Scientist: The target is nicotinamide-nucleotide amidase from Actinomycetes: MSAVYRGGVVVYATDLKAELAGVPEDLLAAVGPVHPDTAAALATGVRMRLGADYGLATTGVAGPDPQAGVSAGTVYVAAAGARSVQVRKLQLNGDRETIRRASVQAVLELGAALVAEELD

The starting nanobody, numbered sequentially along its chain, is: QVQLVESGGGLVQAGGSLRLSCTASGRAISDYSVAWFRQAPGKERDRVSAISRYGGLTWYHDSVKGRFTISRDNAKNTVYLQMNSLKPEDTAVYYCAAGKGLLATDESDYDYWGQGTQVTVSS

Co-folded model of the target and the binder:
């Protein structure tokens, strides 16, 4: 049993990012669903909504086609704690599954780094 | 540690404009959300405006909305506050501050502060 994992949400649709993850609608209108500020807002929102100590988020374009002016393989990962949020841009290659797996690994690494910094 | 230096303050007549700059050194300003605060003589420090790391979120106090515009140029390591239609009540020392959150409104969420720049609006 995971004593530390509180849950997660899949918010593929842009409106669900606002409704379920608390991303400001004005932000989504201004910069879209694939942007470093959107990733930060997703991580912050999921942390708050689920009552967790940390929130993690990924948002990106798995391809093969670009979306909203963002090339395939562009992913932002974010980790949010009580005092800070960190964001990393990834430019990944491969099929959708490869991109998804690499994104998960990157966000877990970012989350671990944030936890280490906050314990100092 | 990031160091912040404000510039662009001065004396201006009511209805005029000024552009404040907040330039960072030591660290990249893109690591931070940034806010402007101001403090008039005998008053508490007020929040003026804030901007997220890449500009996707901005916030303005109601007293300045429509007149002031916050922006950032991360390549120049600088955040700006464009102040138009200035009024005597805008007279204050203006401070920029940097924090690691998404976009905070409380001054306690900003860890790094500049020394301030004086803005004086005459009638």
């Amino acid at each position: 049993m995971s004593a530390v994992y509180r849950g997660g949400v899949v918010v593929y649709a842009t409106d669900l990012k606002a409704e379920l993850a608390g991303v400001p609608e004005d932000l989504l209108a201004a910069v879209g669903p694939v942007h470093p500020d959107t990733a930060a807002a997703l991580a912050t929102g999921v942390r708050m909504r689920l009552g967790a100590d940390y929130g993690l988020a990924t948002t990106g374009v798995a391809g093969p086609d670009p979306q909203a002016g963002v090339s395939a393989g562009t992913v932002y990962v974010a980790a949010a704690g009580a005092r800070s949020v960190q964001v990393r841009k990834l430019q990944l290659n491969g099929d959708r599954e490869t991109i998804r797996r690499a994104s998960v690994q990157a966000v877990l690494e970012l989350g671990a780094a944030l936890v280490a910094e906050e314990l100092d | 540690q990031v160091q912040l230096v404000e510039s662009g303050g001065g004396l201006v007549q009511a209805g005029g404009s000024l552009r404040l700059s907040c330039t960072a050194s030591g660290r990249a300003i893109s690591d931070y959300s940034v806010a402007w605060f101001r403090q008039a003589p005998g008053k508490e420090r007020d929040r003026v405006s804030a901007i997220s790391r890449y500009g996707g979120l901005t916030w303005y106090h109601d007293s300045v909305k429509g007149r002031f515009t916050i922006s950032r140029d991360n390549a120049k390591n600088t955040v700006y506050l464009q102040m138009n239609s200035l009024k005597p009540e805008d007279t204050a020392v203006y401070y920029c501050a940097a924090g690691k959150g998404l976009l905070a409104t409380d001054e306690s969420d900003y860890d790094y502060w500049g020394q301030g720049t004086q803005v004086t609006v005459s009638s």

All structures and binding effects here are computed, with nothing measured in an assay.

The first step is R53Q/Y54F in the binder's CDR2. R53 lies against target V85 and hydrogen-bonds to its backbone, while Y54 rests on target P36. What happens?

Colleague: Predicted affinity rises, and this becomes the reference, the design that later substitutions build on. Q53 keeps the V85 bond, F54 covers target P36, D37 and V87, and both bond to D37 through their backbones. The pose shifts, pairing binder R27 with target E117 and costing binder K100 its contacts with target S84 and V85. Phenylalanine may suit the nonpolar proline and valine, though neither substitution is tested alone.

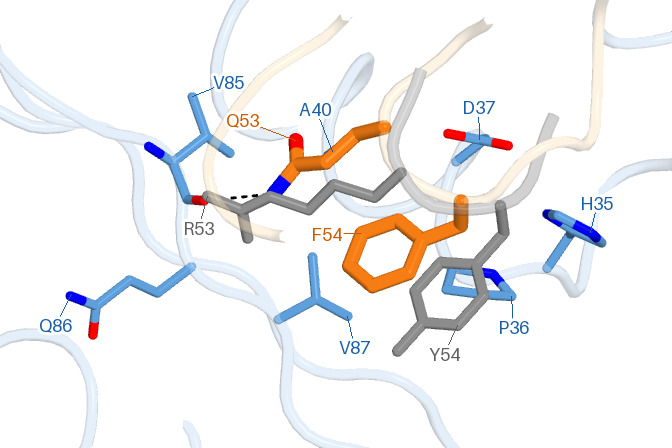
R53Q/Y54F near target P36, D37, V85 and V87, with old side chains gray, new ones orange and target residues blue. Throughout, dashed lines are the polar contacts of just the one model drawn; a bond that most other predictions lack is treated as absent in the text.

Scientist: What about L102Y/L103P in CDR3? L102 touches target P24 and L27, and L103 has no lasting contact.

Colleague: It outperforms the reference in silico and replaces it. Y102 stays against P24 and adds a hydrogen bond to target D26, while P103 remains uninvolved. Tyrosine plausibly fits this mixed patch by offering both a ring and a hydroxyl.

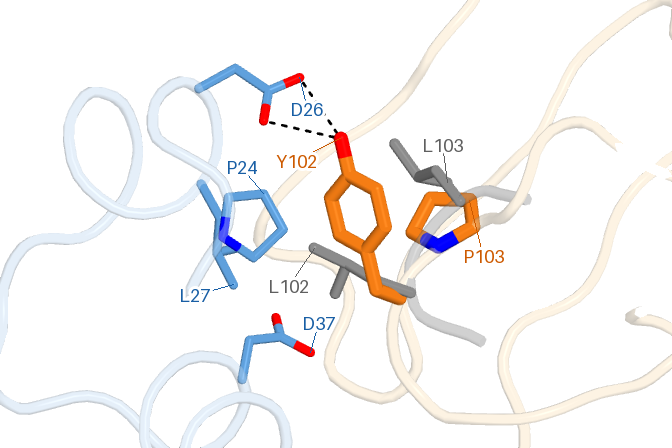
L102Y/L103P beside target P24, D26 and L27.

Scientist: Next is G55H/G56T. G55 only grazes target D37, and the backbone of G56 hydrogen-bonds to it.

Colleague: Computed binding goes down sharply, and no reliable pose emerges. Glycine allows backbone angles that are difficult for a branched residue like threonine, so the loop may lose its shape around D37.

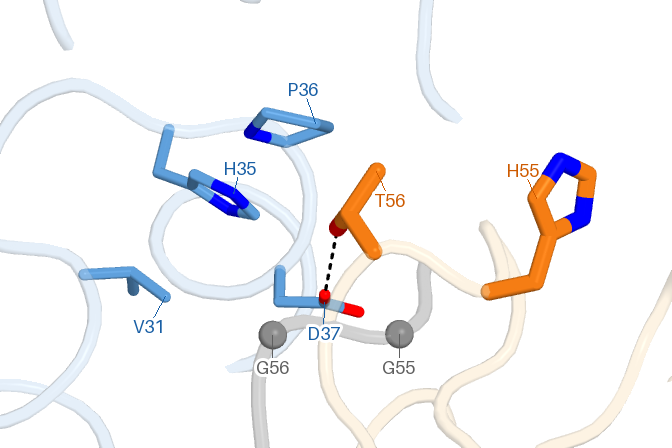
G55H/G56T near target V31, H35, P36 and D37.

Scientist: And S52V/Y102L? S52 hydrogen-bonds to target D37, while Y102 meets target P24 and bonds to D26.

Colleague: That is predicted to be very damaging, leaving the binder's placement uncertain. Earlier designs dock with leucine at 102, so suspicion falls mainly on valine, which has no hydroxyl to offer D37.

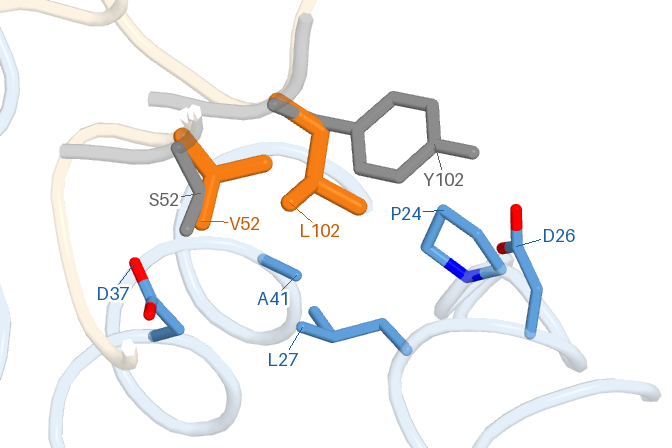
S52V/Y102L overlaid on the reference pose, near target P24, D26 and D37.

Scientist: Now R27K/S52G/G56F/L57F. R27, in CDR1, forms a salt bridge with target E117 but sits near the target's like-charged R83. S52 and G56 bond to target D37, and L57 leans on target L27.

Colleague: Predicted affinity falls steeply, with no dependable pose to inspect. Disturbing two partners of D37 is a likely cause, but the four effects cannot be separated.

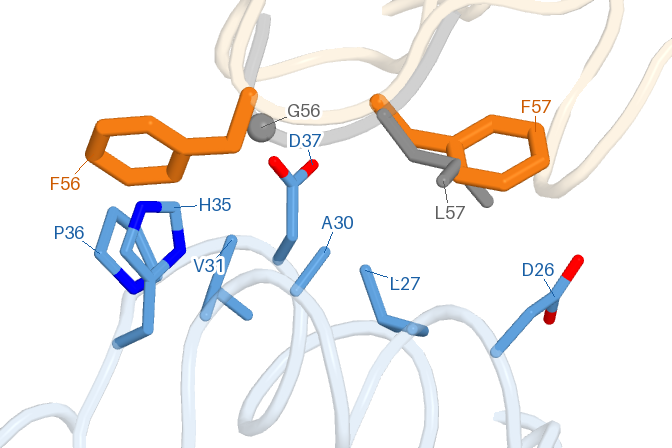
G56F/L57F from this variant, laid onto the reference pose near target L27, V31 and D37.

Scientist: How does A28P/K100R/A104P fare? Neither alanine holds a target contact, and K100 is close to another positive charge, target R47.

Colleague: It is predicted to boost binding, and all three substitutions carry forward. R100 bonds to the backbone of target A82 and lies along R83, although binder Q53 loses its backbone bond to target D37. The new contacts may help, and the prolines, which make none, might stiffen their loops.

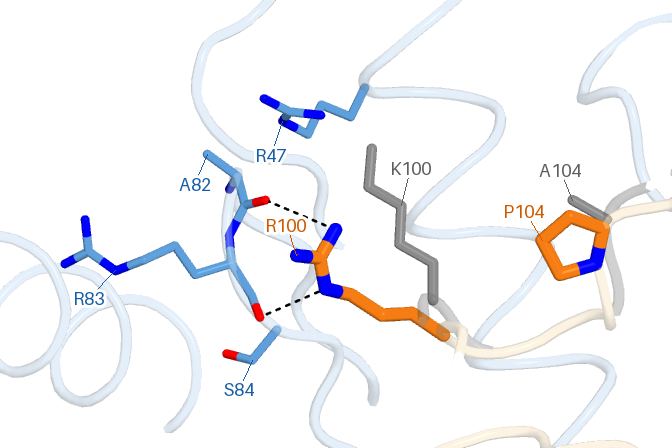
K100R/A104P with target R47, A82, R83 and S84.

Scientist: Then G56P/Y102G? G56 has its backbone bond to target D37, and Y102 now spans target P24, D26 and L27, still bonding to D26.

Colleague: This underperforms badly in silico and cannot be placed with confidence. Proline has no backbone NH to donate, and glycine removes the whole ring, so two anchors probably suffer together.

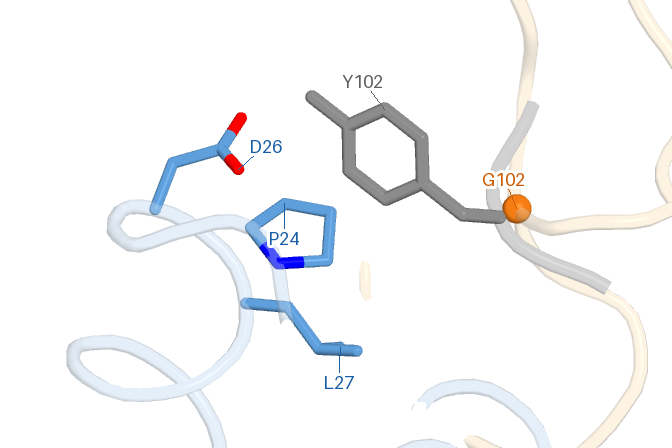
Y102G superimposed on the reference pose, by target P24, D26 and L27.

Scientist: Consider Q53L/L57Q/R100W. Q53 bonds to the backbone of target V85, L57 touches target D26, and R100 bonds to target A82 while resting on R83.

Colleague: Computed binding drops a long way. L53 makes a backbone bond to target D37, Q57 bonds to D26 and touches target L27, and W100 lies on target R83 and S84. However, the V85 and A82 bonds vanish, as does binder Y102's packing against D26. Nonpolar side chains cannot hydrogen-bond to exposed target backbone, and the new contacts apparently do not compensate.

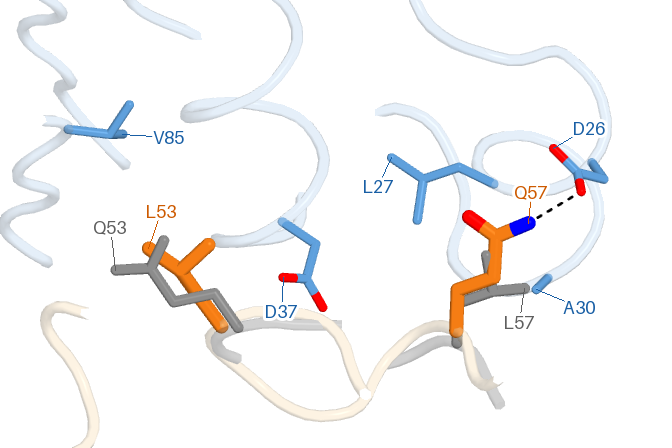
Q53L/L57Q among target D26, L27, D37 and V85.

Scientist: What of S52E/Q53N? S52 bonds to target D37, and Q53 to the backbone of target V85.

Colleague: The pair is predicted to diminish binding greatly, and the pose becomes doubtful. Glutamate would put a negative charge beside D37, and the shorter asparagine may not reach V85.

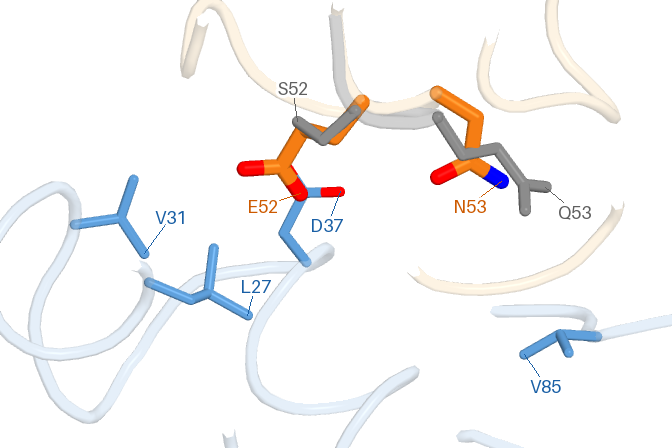
S52E/Q53N placed on the reference pose, near target D37 and V85.

Scientist: And F54W/L57H? F54 covers target P36, D37 and V87, with a backbone bond to D37. L57 sits against target D26.

Colleague: Predicted affinity falls a great deal. Yet W54 and H57 keep those same contacts, and binder Q53 regains its backbone bond to D37. Binder R100 comes near target R47, which could repel it, but the contacts do not really explain a loss this large.

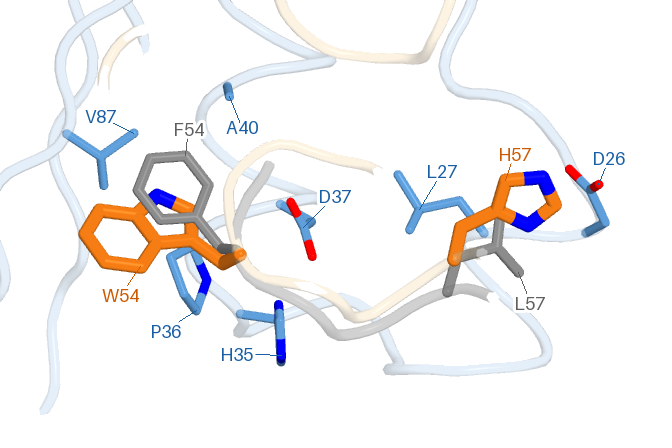
F54W/L57H with target D26, P36, D37 and V87.

Scientist: Next comes S52F/G56H, where both original residues hydrogen-bond to target D37.

Colleague: In silico it underperforms by a wide margin, with no convincing pose. The serine hydroxyl is gone, and two rings probably crowd the space around the aspartate.

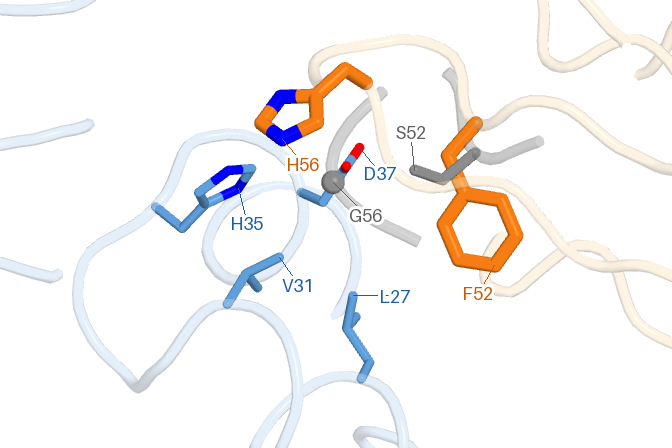
S52F/G56H near target L27, V31, H35 and D37.

Scientist: What about F54V/G56Q/Y102F? F54 lies over target P36, D37 and V87, and both it and G56 bond to D37 by their backbones. Y102 contacts target P24, D26 and L27, bonding to D26.

Colleague: Computed binding goes far down, and the arrangement is unresolved. Valine offers less surface, glutamine may strain the turn, and phenylalanine lacks the hydroxyl for D26. Any of these could contribute.

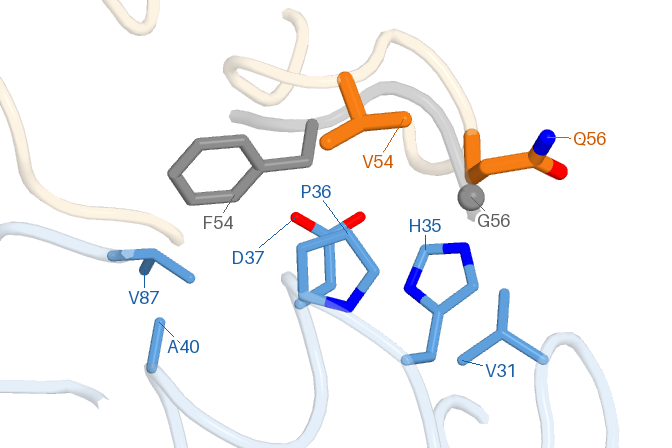
F54V/G56Q beside target P36, D37 and V87.

Scientist: Now Q53L/G56V/R100F/Y102F. In order, the old residues hydrogen-bond to target V85, D37, A82 and D26. R100 also touches target R83, and Y102 target P24 and L27.

Colleague: The set is predicted to be severely damaging and yields no trustworthy pose. All four replacements are hydrophobic, which suggests that nonpolar bulk is a poor trade for this site's hydrogen bonds.

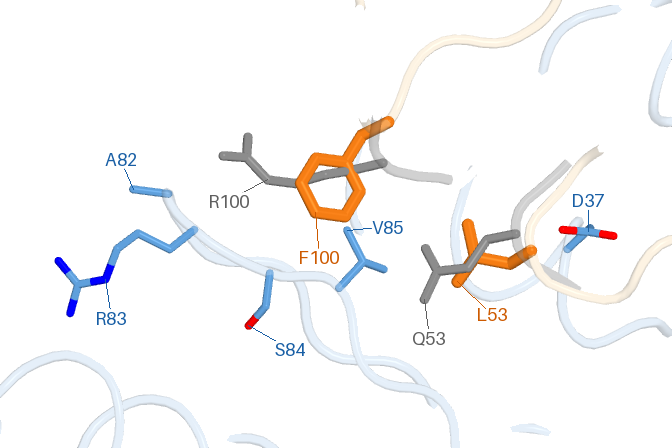
Q53L/R100F overlaid on the reference pose, with target A82, R83 and V85.

Scientist: And S52G/R100S? S52 bonds to target D37, while R100 bonds to target A82 and lies along R83.

Colleague: Predicted affinity falls heavily, and the binder has no clear placement. Crowding is an unlikely cause, since both residues shrink. More probably, glycine forfeits the D37 bond and serine is too short to reach A82.

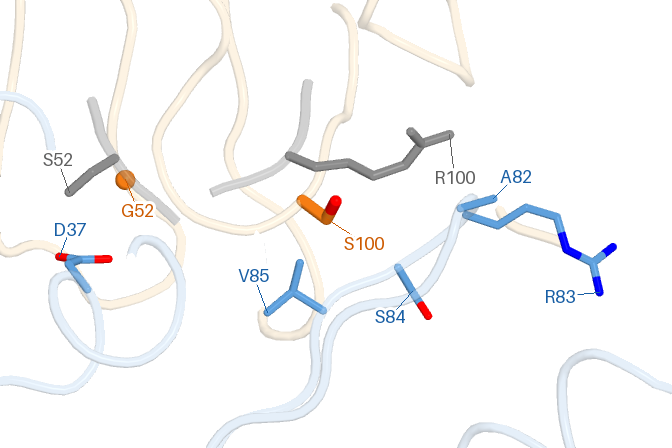
S52G/R100S near target D37, A82 and R83.

Scientist: How about Y32F/R100K/T105R/D106S? Of these, only R100 steadily engages the target, at A82 and R83.

Colleague: Computed binding goes up, making this the reference. K100 keeps the A82 backbone bond and runs along target R83, S84 and V85. R105 just brushes target D26, and F32 and S106 make no persistent contact. Lysine's broader packing may help, but the opposite swap is also part of an earlier gain, so the accompanying substitutions may matter as much.

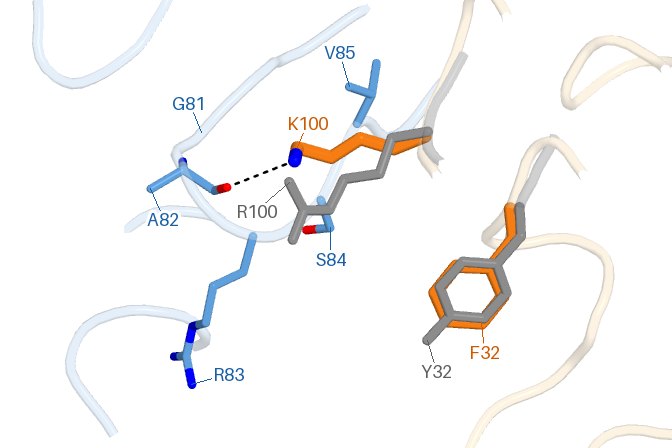
Y32F/R100K with target A82, R83, S84 and V85.

Scientist: Then G55N/L57V? G55 now has a backbone bond to target D37, and L57 touches target D26.

Colleague: They are predicted to be tolerated, with binding about level, so the reference stays. N55 preserves the bond, and V57 rests on target L27 instead. Asparagine can adopt some of glycine's unusual backbone angles, which may keep the turn intact.

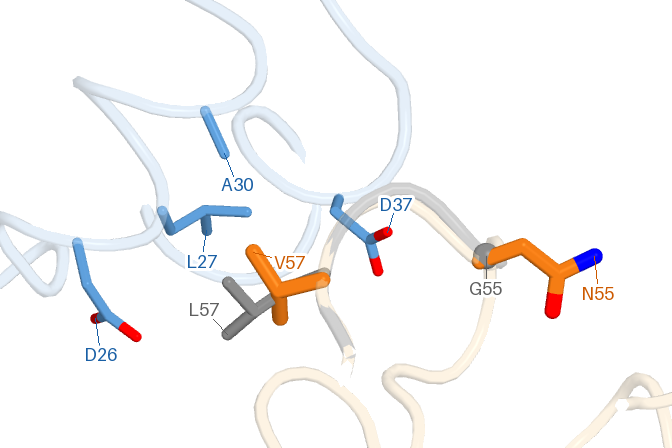
G55N/L57V beside target D26, L27 and D37.

Scientist: What does S52M/F54G/G55S/G56S do? All four original residues bond to target D37, and F54 also covers target P36 and V87.

Colleague: It strongly underperforms in silico, without a credible pose. Losing the hydroxyl at 52 and the ring at 54 while altering both glycines probably dismantles the cradle around D37.

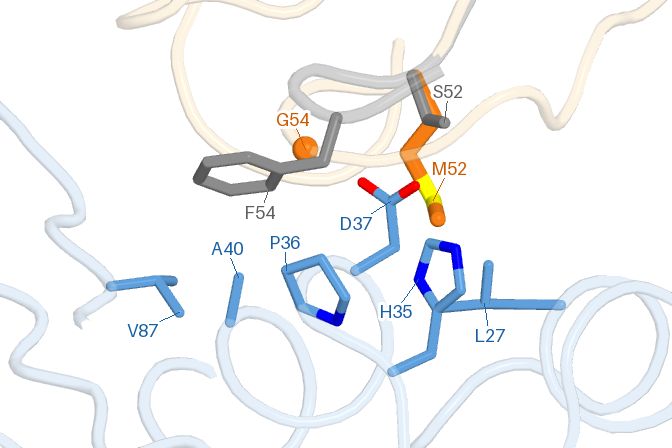
S52M/F54G laid onto the reference pose, near target P36, D37 and V87.

Scientist: And F54S/G56S/Y102R/R105T? F54 and G56 bond to target D37, with the ring on target P36 and V87. Y102 engages target P24, D26 and L27, and R105 skims D26.

Colleague: This is predicted to diminish binding substantially, and the pose is too uncertain to read. Removing both aromatic contacts is a plausible cause, though every variant that replaces binder G56 fares similarly.

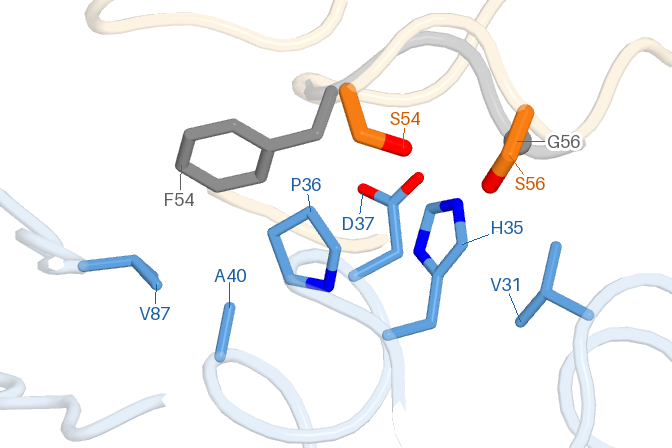
F54S/G56S superimposed on the reference pose, by target P36, D37 and V87.

Scientist: Which design comes out best overall?

Colleague: The one carrying A28P/Y32F/R53Q/Y54F/L102Y/L103P/A104P/T105R/D106S, with position 100 back at lysine. Its predicted binding is far better than the start's, and its interface is confidently modelled: QVQLVESGGGLVQAGGSLRLSCTASGRPISDFSVAWFRQAPGKERDRVSAISQFGGLTWYHDSVKGRFTISRDNAKNTVYLQMNSLKPEDTAVYYCAAGKGYPPRSESDYDYWGQGTQVTVSS

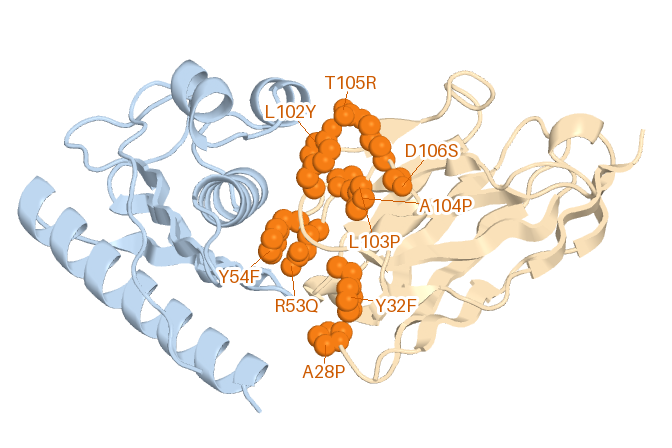
The final complex, with the target pale blue, the binder pale orange and side chains that differ from the start as orange spheres.

Scientist: So what does this target want from a binder?

Colleague: The predictions favor a compact CDR2 that surrounds target D37 with hydrogen bonds, from binder S52 and the backbones of F54, G55 and G56. They favor phenylalanine at 54 over target P36 and V87, and glutamine at 53 to reach the backbone of target V85. Asparagine at 55 with valine at 57 is acceptable.

In CDR3, they favor a long, positive side chain at 100, lysine or arginine, bonding to the backbone of target A82. At 102 they favor tyrosine, which covers target P24 and L27 and bonds to D26.

They argue against replacing binder S52 or G56, shrinking the rings at 54 and 102, pairing tryptophan at 54 with histidine at 57, or trading hydrogen-bonding side chains for hydrophobic bulk. Because the substitutions all come in groups, each single-position preference remains an inference.